A nanobody against a DUF910 family protein

The target was a DUF910 family protein with this sequence: MKTLYDVQQLLKRFGIFVYVGKRLWDIELMALELDNLYKAQAIDQKTFLSAKLVLEREHRYEEKRERTKKNIMEDEV

The starting binder was a 124-residue nanobody (VHH): QVQLVESGGGLVQPGGSLRLSCVASGFTFEEAISMNIGWFRQAPGKEREGLSLISGDGSGETSYSDSVKGRFTISRDNAKNTVYLQMNSLKPEDTAVYYCVASRFDDGRNRGYWGQGTQVTVSS

A model of the two together, with the target as the first chain:
């Protein structure tokens, strides 16, 4: 599992569709739904960890992108 | 104990309006003001669908799914720990159980809470 799309397709197999119009928030809600599937034992640990790593990577990337836009006039410490 | 309690559901005619409320309790003051809060819905035999989210960072930033954009408006009253979903121009396909969700994603930690849901029925 390599992409945010792959995680979206995983969730869709369980009847879950996350698209609220902001990519950062889509990722956060997808992570919450993924946790719910794992807690319900609907997916195994290997699938869960693979999807979780994708979501964490995509969240960091998107968070950095948004922070860069907001802090264009100031350096980060 | 952390709880989200939805209210304001009911029966409404097509073209009508409803306002849902989600009251958050059991959060510390710091948790309450830092949580993104939003709405999902699910009709029997249908996908559970994310609808809208409002930011917990005080900015008032909102987002909407394409399915409800322009018809639904999310808002937040931090003094009351309450998030509202104003639903206008309701259609029969909006019939579902509506769930409040609160989420916080911080340094790879994902924390989230769900309400028990409130029924909305749009029918003649």
């Amino acid at each position: 599992m390599k992409t945010l799309y792959d995680v979206q397709q995983l969730l869709k197999r369980f009847g879950i569709f996350v698209y609220v119009g902001k990519r950062l928030w889509d990722i956060e809600l997808m992570a919450l739904e993924l946790d719910n599937l794992y807690k319900a034992q609907a997916i195994d640990q290997k699938t869960f960890l693979s999807a979780k790593l994708v979501l964490e990577r995509e969240h960091r990337y998107e968070e950095k992108r948004e922070r860069t836009k907001k802090n264009i006039m100031e350096d980060e410490v | 104990q952390v709880q989200l309690v939805e209210s304001g559901g009911g029966l409404v005619q097509p073209g009508g309006s409803l306002r849902l409320s989600c009251v958050a309790s059991g959060f510390t003051f710091e948790e309450a003001i830092s949580m993104n809060i939003g709405w999902f819905r699910q009709a029997p035999g249908k996908e559970r669908e994310g609808l809208s989210l409002i930011s917990g960072d005080g900015s008032g930033e909102t987002s909407y799914s394409d399915s409800v954009k322009g018809r639904f408006t999310i808002s937040r009253d931090n003094a009351k720990n309450t998030v509202y979903l104003q639903m206008n121009s309701l259609k029969p396909e909006d019939t579902a159980v509506y769930y409040c969700v609160a989420s916080r994603f911080d340094d790879g930690r994902n924390r989230g809470y769900w309400g028990q849901g409130t029924q909305v029925t749009v029918s003649s």

Residues are numbered sequentially along each chain, not by an antibody scheme. The site combined a target loop, Gly15 to Lys22, with a helical surface bearing Trp25, Glu28, Leu29, Ala31, Leu32 and His59. Binder framework residues Arg48, Gly50 and Tyr64 formed backbone hydrogen bonds with the loop. The binder's CDR2 gathered around target Trp25, while CDR3 lay against target Glu28, Ala31 and His59. All structures were computed rather than measured, so every effect on binding is a prediction.

1. The first step changed binder arginine 111 to phenylalanine in CDR3, where the arginine only grazed target Leu32. The variant came out level in the prediction with its parent, the best design so far, and was not kept. Phenylalanine also only grazed Leu32, suggesting that this side chain contributed little to the interface.

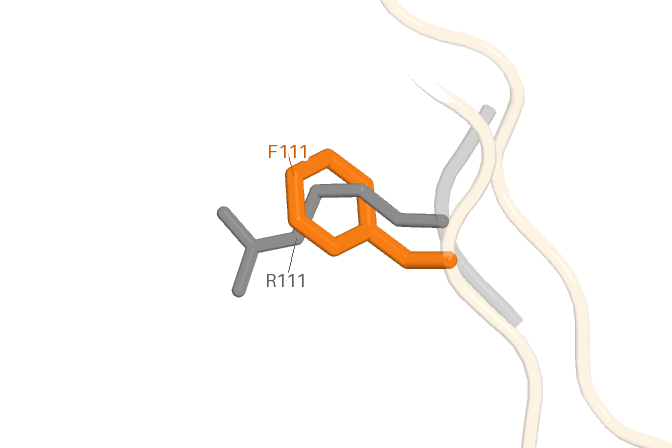
Arginine 111 to phenylalanine, with the old side chain gray and the new one orange; target residues, blue in close-ups, are too distant to appear here. Each close-up shows one of several predicted models, with close polar atoms joined by dashes; the text goes by what most predictions agree on, which may be fewer bonds.

2. Two CDR3 mutations came together, phenylalanine 105 to valine and arginine 111 to lysine. Phe105 had rested against target Glu28, Ala31 and His59, while Arg111 brushed Leu32. The pair was predicted to weaken binding greatly. No reliable bound arrangement emerged. Loss of the aromatic ring was a plausible cause, but the two effects could not be separated.

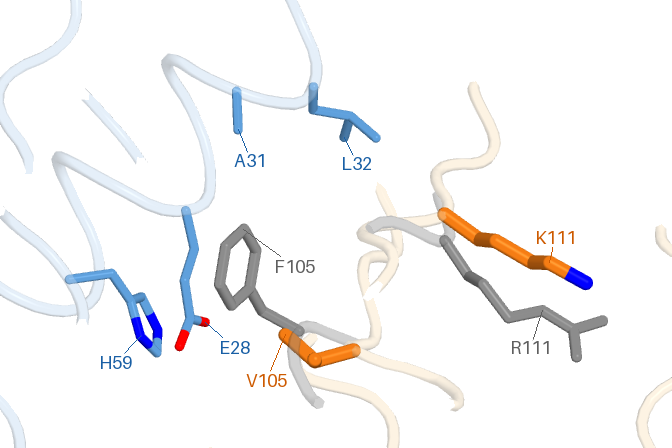
Phenylalanine 105 to valine and arginine 111 to lysine, with target Glu28, Ala31, Leu32 and His59.

3. In CDR2, glutamate 61 to aspartate shortened a residue that touched target Trp25 and formed a salt bridge with target Lys22. The modelled interaction got weaker. Asp61 still touched Trp25 but lost Lys22 altogether. The charge was the same, so the missing methylene group had probably supplied the necessary reach.

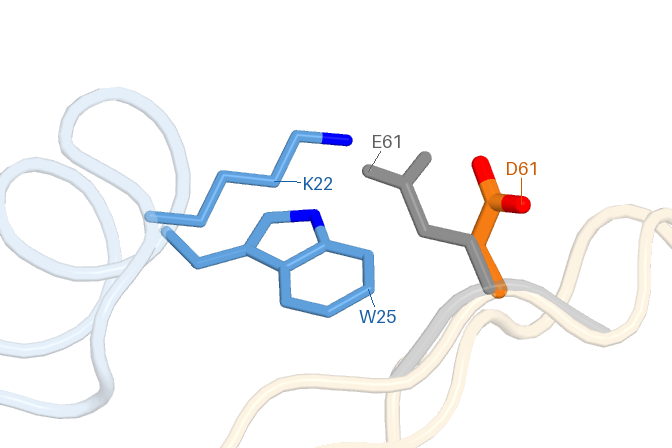
Glutamate 61 to aspartate, with target Lys22 and Trp25.

4. This step combined serine 103 to methionine with phenylalanine 105 to leucine, both in CDR3. The serine had scarcely reached target Leu29 and Leu32, and the phenylalanine had covered Glu28, Ala31 and His59. The variant came out far behind in the prediction, without a dependable placement on the target. Crowding at 103, loss of the ring at 105, or both could have been responsible.

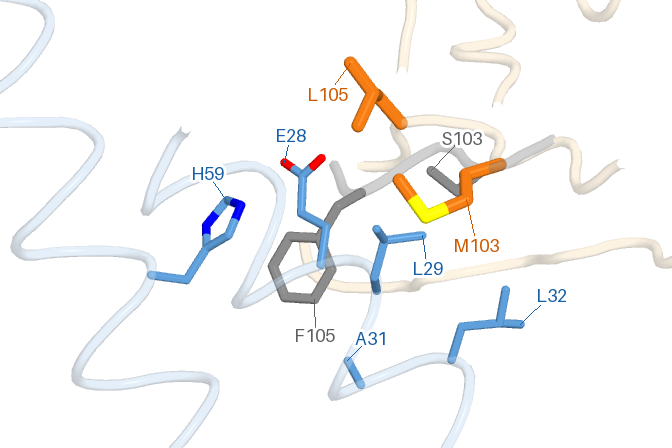
Serine 103 to methionine and phenylalanine 105 to leucine, with target Glu28, Leu29, Ala31, Leu32 and His59.

5. Glycine 112 to valine added a side chain to a CDR3 position in marginal contact with target Leu32. The modelled interaction became much weaker, and the binder's position was too uncertain to assign contacts. Glycine takes little room and allows backbone angles that valine disfavors, and either property may have mattered.

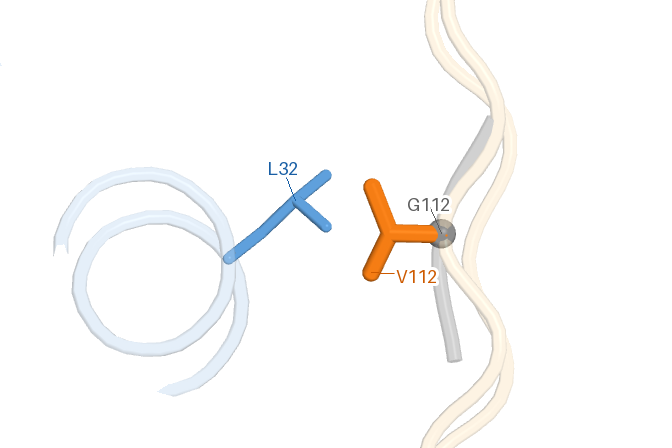
Glycine 112 to valine near target Leu32, with the variant laid onto the parent's pose.

6. Serine 103 to leucine enlarged the CDR3 residue at the fringe of target Leu29 and Leu32. The mutation was predicted to weaken binding. Leu103 did pack against target Glu28 and Leu29, so the contacts alone did not explain the loss. One possibility was that it screened the Glu28 carboxylate from water without offering a polar partner.

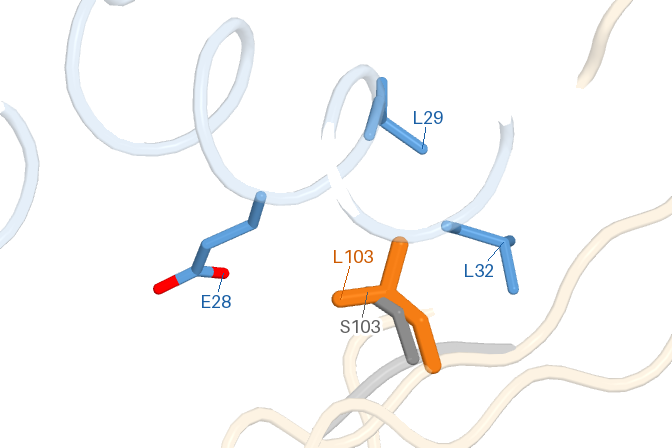
Serine 103 to leucine, with target Glu28, Leu29 and Leu32.

7. Phenylalanine 105 to tryptophan exchanged the CDR3 ring lying on target Glu28, Ala31 and His59. This variant came out ahead in the prediction and became the parent. Trp105 kept those partners and reached target Glu56, while binder Arg48 gained packing against target Glu33. The broader indole ring probably covered the helical surface more fully.

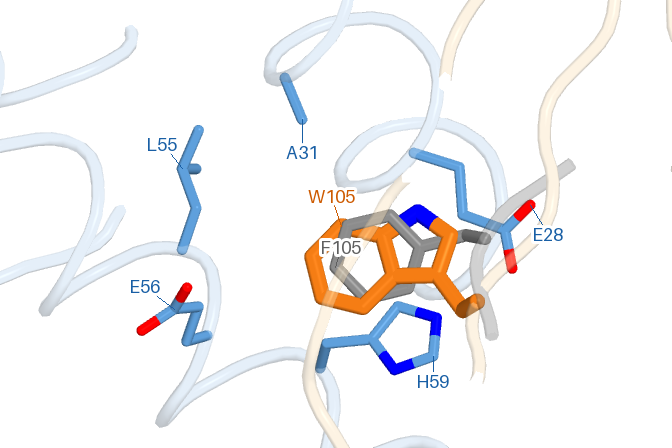
Phenylalanine 105 to tryptophan, with target Glu28, Ala31, Leu55, Glu56 and His59.

8. Asparagine 110 to isoleucine replaced a CDR3 residue that, in the new parent, hydrogen-bonded to target Lys52. The modelled interaction got stronger, and the mutation was carried forward with Trp105. Ile110 gave up the hydrogen bond and settled against target Glu28, Ala31 and Leu32. Burying this largely nonpolar patch was likely worth more than a polar contact for which water could compete.

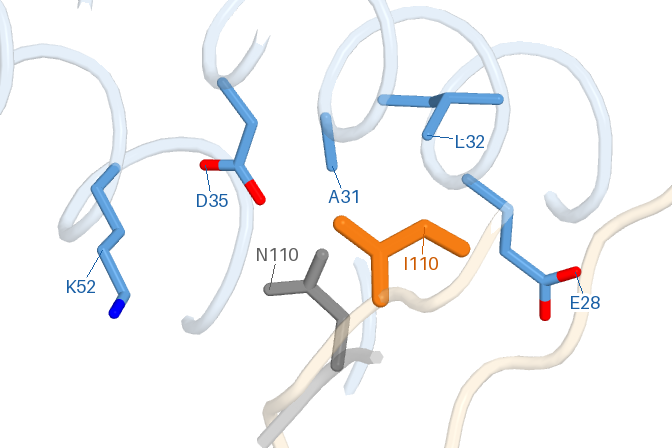
Asparagine 110 to isoleucine, with target Glu28, Ala31, Leu32, Asp35 and Lys52.

9. In CDR1, asparagine 36 to tryptophan altered a hydrogen-bond partner of target Glu28. Predicted binding weakened sharply. Trp36 still hydrogen-bonded to Glu28 and packed against both it and target Trp25, but several contacts elsewhere disappeared, including that of binder Phe40 with target Val18. The bulky ring may have disturbed the seating of the framework.

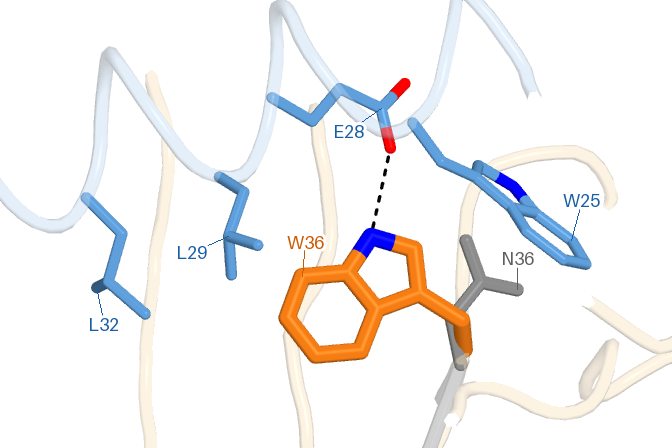
Asparagine 36 to tryptophan, with target Trp25, Glu28, Leu29 and Leu32.

10. Tryptophan 105 to glutamine came next. In the parent, this CDR3 indole lay against target Glu28, Glu56 and His59 and hydrogen-bonded to the histidine. The variant fell far behind in the prediction. Gln105 formed hydrogen bonds with target His59 and Glu63 but lost the packing, which suggested that broad surface contact mattered more here than polar pairing.

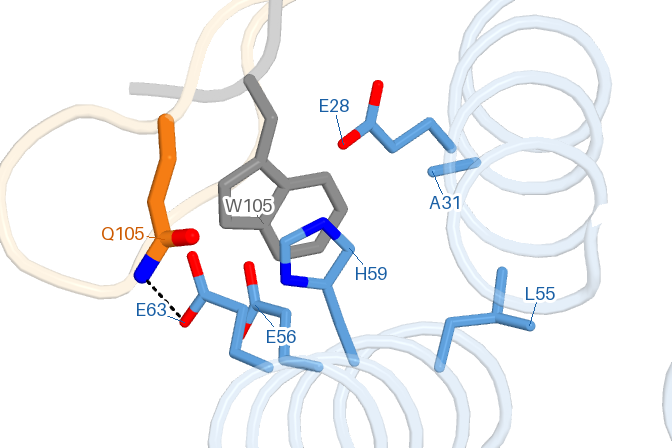
Tryptophan 105 to glutamine, with target Glu28, Ala31, Leu55, Glu56, His59 and Glu63.

11. Isoleucine 54 to methionine and serine 55 to isoleucine were made together in CDR2. Ser55 had packed against target Trp25, which Ile54 only skimmed. The modelled interaction got much weaker. Neither new residue held a consistent contact with the target, and binder Ser63 and Ser65 lost packing against the target loop. CDR2 may have been displaced, though neither mutation could be blamed alone.

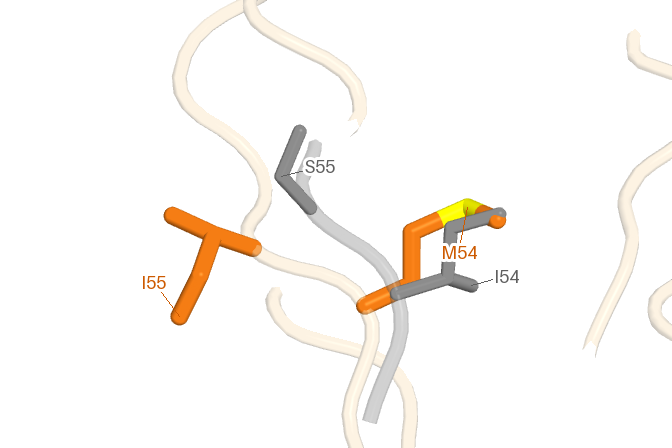
Isoleucine 54 to methionine and serine 55 to isoleucine, with the parent laid onto the new pose and no target residue near enough to draw.

12. Asparagine 36 to phenylalanine returned to the CDR1 residue that hydrogen-bonded to target Glu28. The variant came out behind in the prediction. Phe36 touched target Trp25, Glu28, Leu29 and Leu32, but the binder shifted, and its framework lost packing against target Lys12, Gly15 and Val18. As with tryptophan, a ring here seemed to gain local contact at the expense of the wider fit.

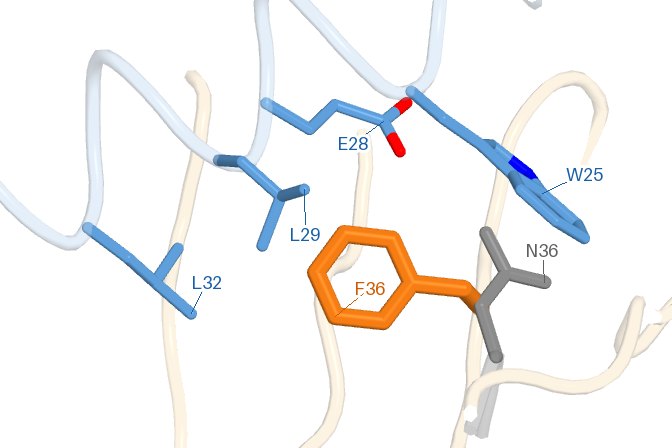
Asparagine 36 to phenylalanine, with target Trp25, Glu28, Leu29 and Leu32.

13. Glycine 108 to aspartate placed a charge where CDR3 lightly touched target Lys52 and Glu56. Predicted binding was essentially unchanged, and the parent was retained. Asp108 formed a salt bridge with target Arg60 and lay against Glu56. The nearby like charge, or the cost of shedding water, may have cancelled the benefit of the bridge.

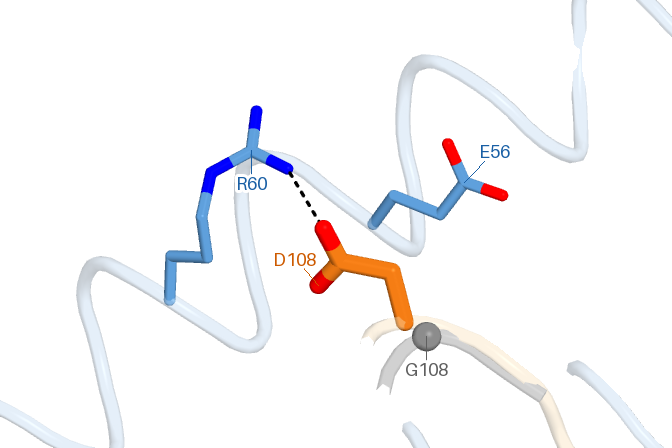
Glycine 108 to aspartate, with target Glu56 and Arg60.

14. Valine 101 to methionine lengthened a CDR3 side chain that just reached target Leu29 and Leu32. The mutation was predicted to weaken binding substantially. Met101 packed against both leucines, while binder Phe40 and Ser65 lost their contacts with target Val18 and Tyr19, respectively. The longer side chain may have acted as a wedge.

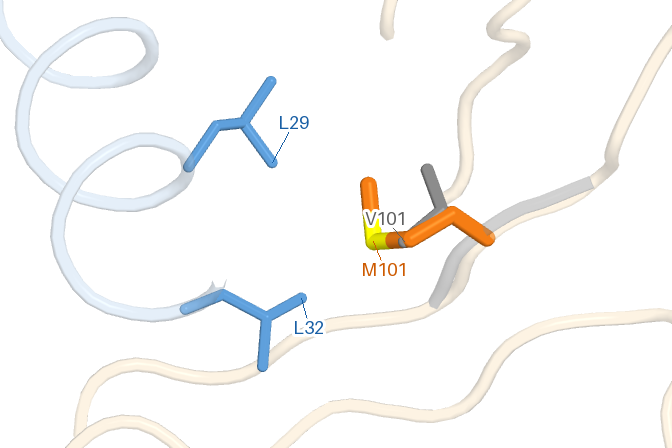
Valine 101 to methionine, with target Leu29 and Leu32.

15. Glycine 112 to threonine put a polar side chain at the CDR3 position bordering target Leu32. The prediction placed it far behind the parent. Thr112 touched target Ala31, Leu32 and Asp35 and hydrogen-bonded to the aspartate, but the backbone hydrogen bond between binder Tyr64 and target Val20 was lost. Together with the valine result, this suggested that a beta-branched residue fitted poorly here, whatever its polarity.

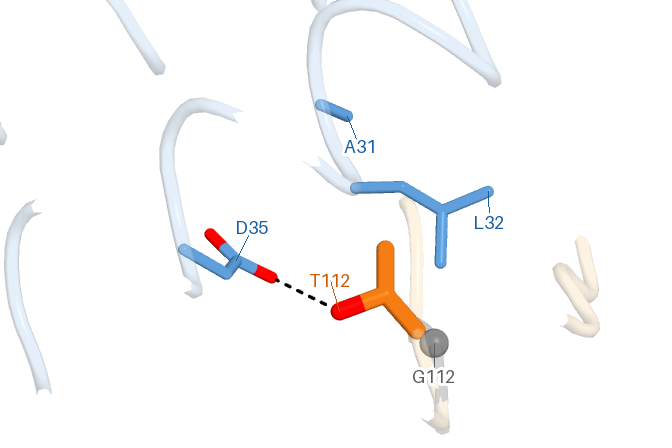
Glycine 112 to threonine, with target Ala31, Leu32 and Asp35 and the parent laid onto the new pose.

16. Isoleucine 33 to proline in CDR1 accompanied leucine 53 to phenylalanine in CDR2. Ile33 had no persistent target contact, whereas Leu53 lay against target Trp25 and Leu29. The pair was predicted to strengthen binding, and both mutations were kept. Phe53 retained those partners and added target Val20, while Pro33 made no lasting contact. Binder Asn36 traded its hydrogen bond to target Glu28 for packing against Trp25. Better filling of the hydrophobic patch by Phe53 was a plausible reason, but proline might also have stiffened CDR1, and neither mutation was tested alone.

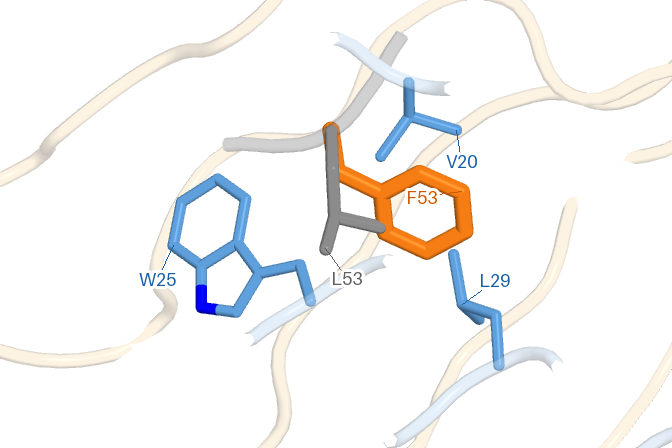
Leucine 53 to phenylalanine, with target Val20, Trp25 and Leu29.

The best design came from step 16 and carried Pro33, Phe53, Trp105 and Ile110. It came out far ahead of the starting nanobody in the prediction, with a confidently modelled interface.

Its sequence was: QVQLVESGGGLVQPGGSLRLSCVASGFTFEEAPSMNIGWFRQAPGKEREGLSFISGDGSGETSYSDSVKGRFTISRDNAKNTVYLQMNSLKPEDTAVYYCVASRWDDGRIRGYWGQGTQVTVSS

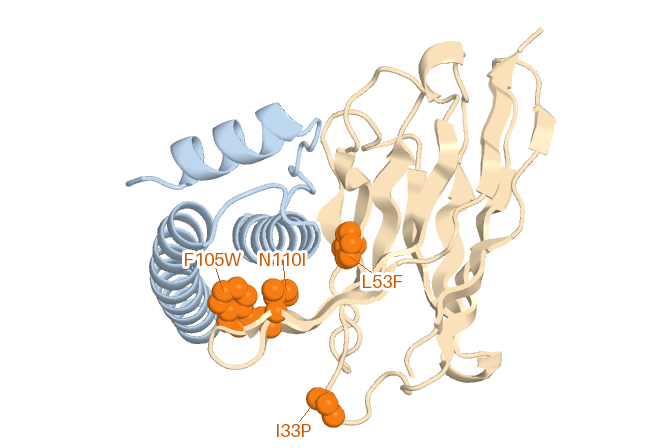
The whole final complex, with the target pale blue, the binder pale orange and the side chains that differ from the start as orange spheres.

Against this target, the predictions favored hydrophobic coverage of the helices from particular binder positions: a broad aromatic at 105 against target Glu28, Ala31, Glu56 and His59, and an aliphatic side chain at 110 against Ala31 and Leu32. Phenylalanine at 53, over target Val20, Trp25 and Leu29, was favored at least in company with Pro33. Position 61 was better served by glutamate, long enough to reach target Lys22, than by aspartate.

The framework supplied much of the remaining modelled interface, although its residues were never mutated. Binder Arg48, Gly50, Ser63 and Tyr64 hydrogen-bonded to the backbone of the target loop, and Arg48 also paired with target Glu33. Binder Phe40 covered target Val18 and Leu29, and binder Trp114 covered target Leu32.

The predictions disfavored aromatic rings at binder position 36, the larger side chains tried at 101 and 103, beta-branched residues in place of Gly112, and the paired change at 54 and 55. Several of these mutations added local contacts while losing others along the target loop. Extra contact appeared to help predicted binding only where the rest of the interface could accommodate it.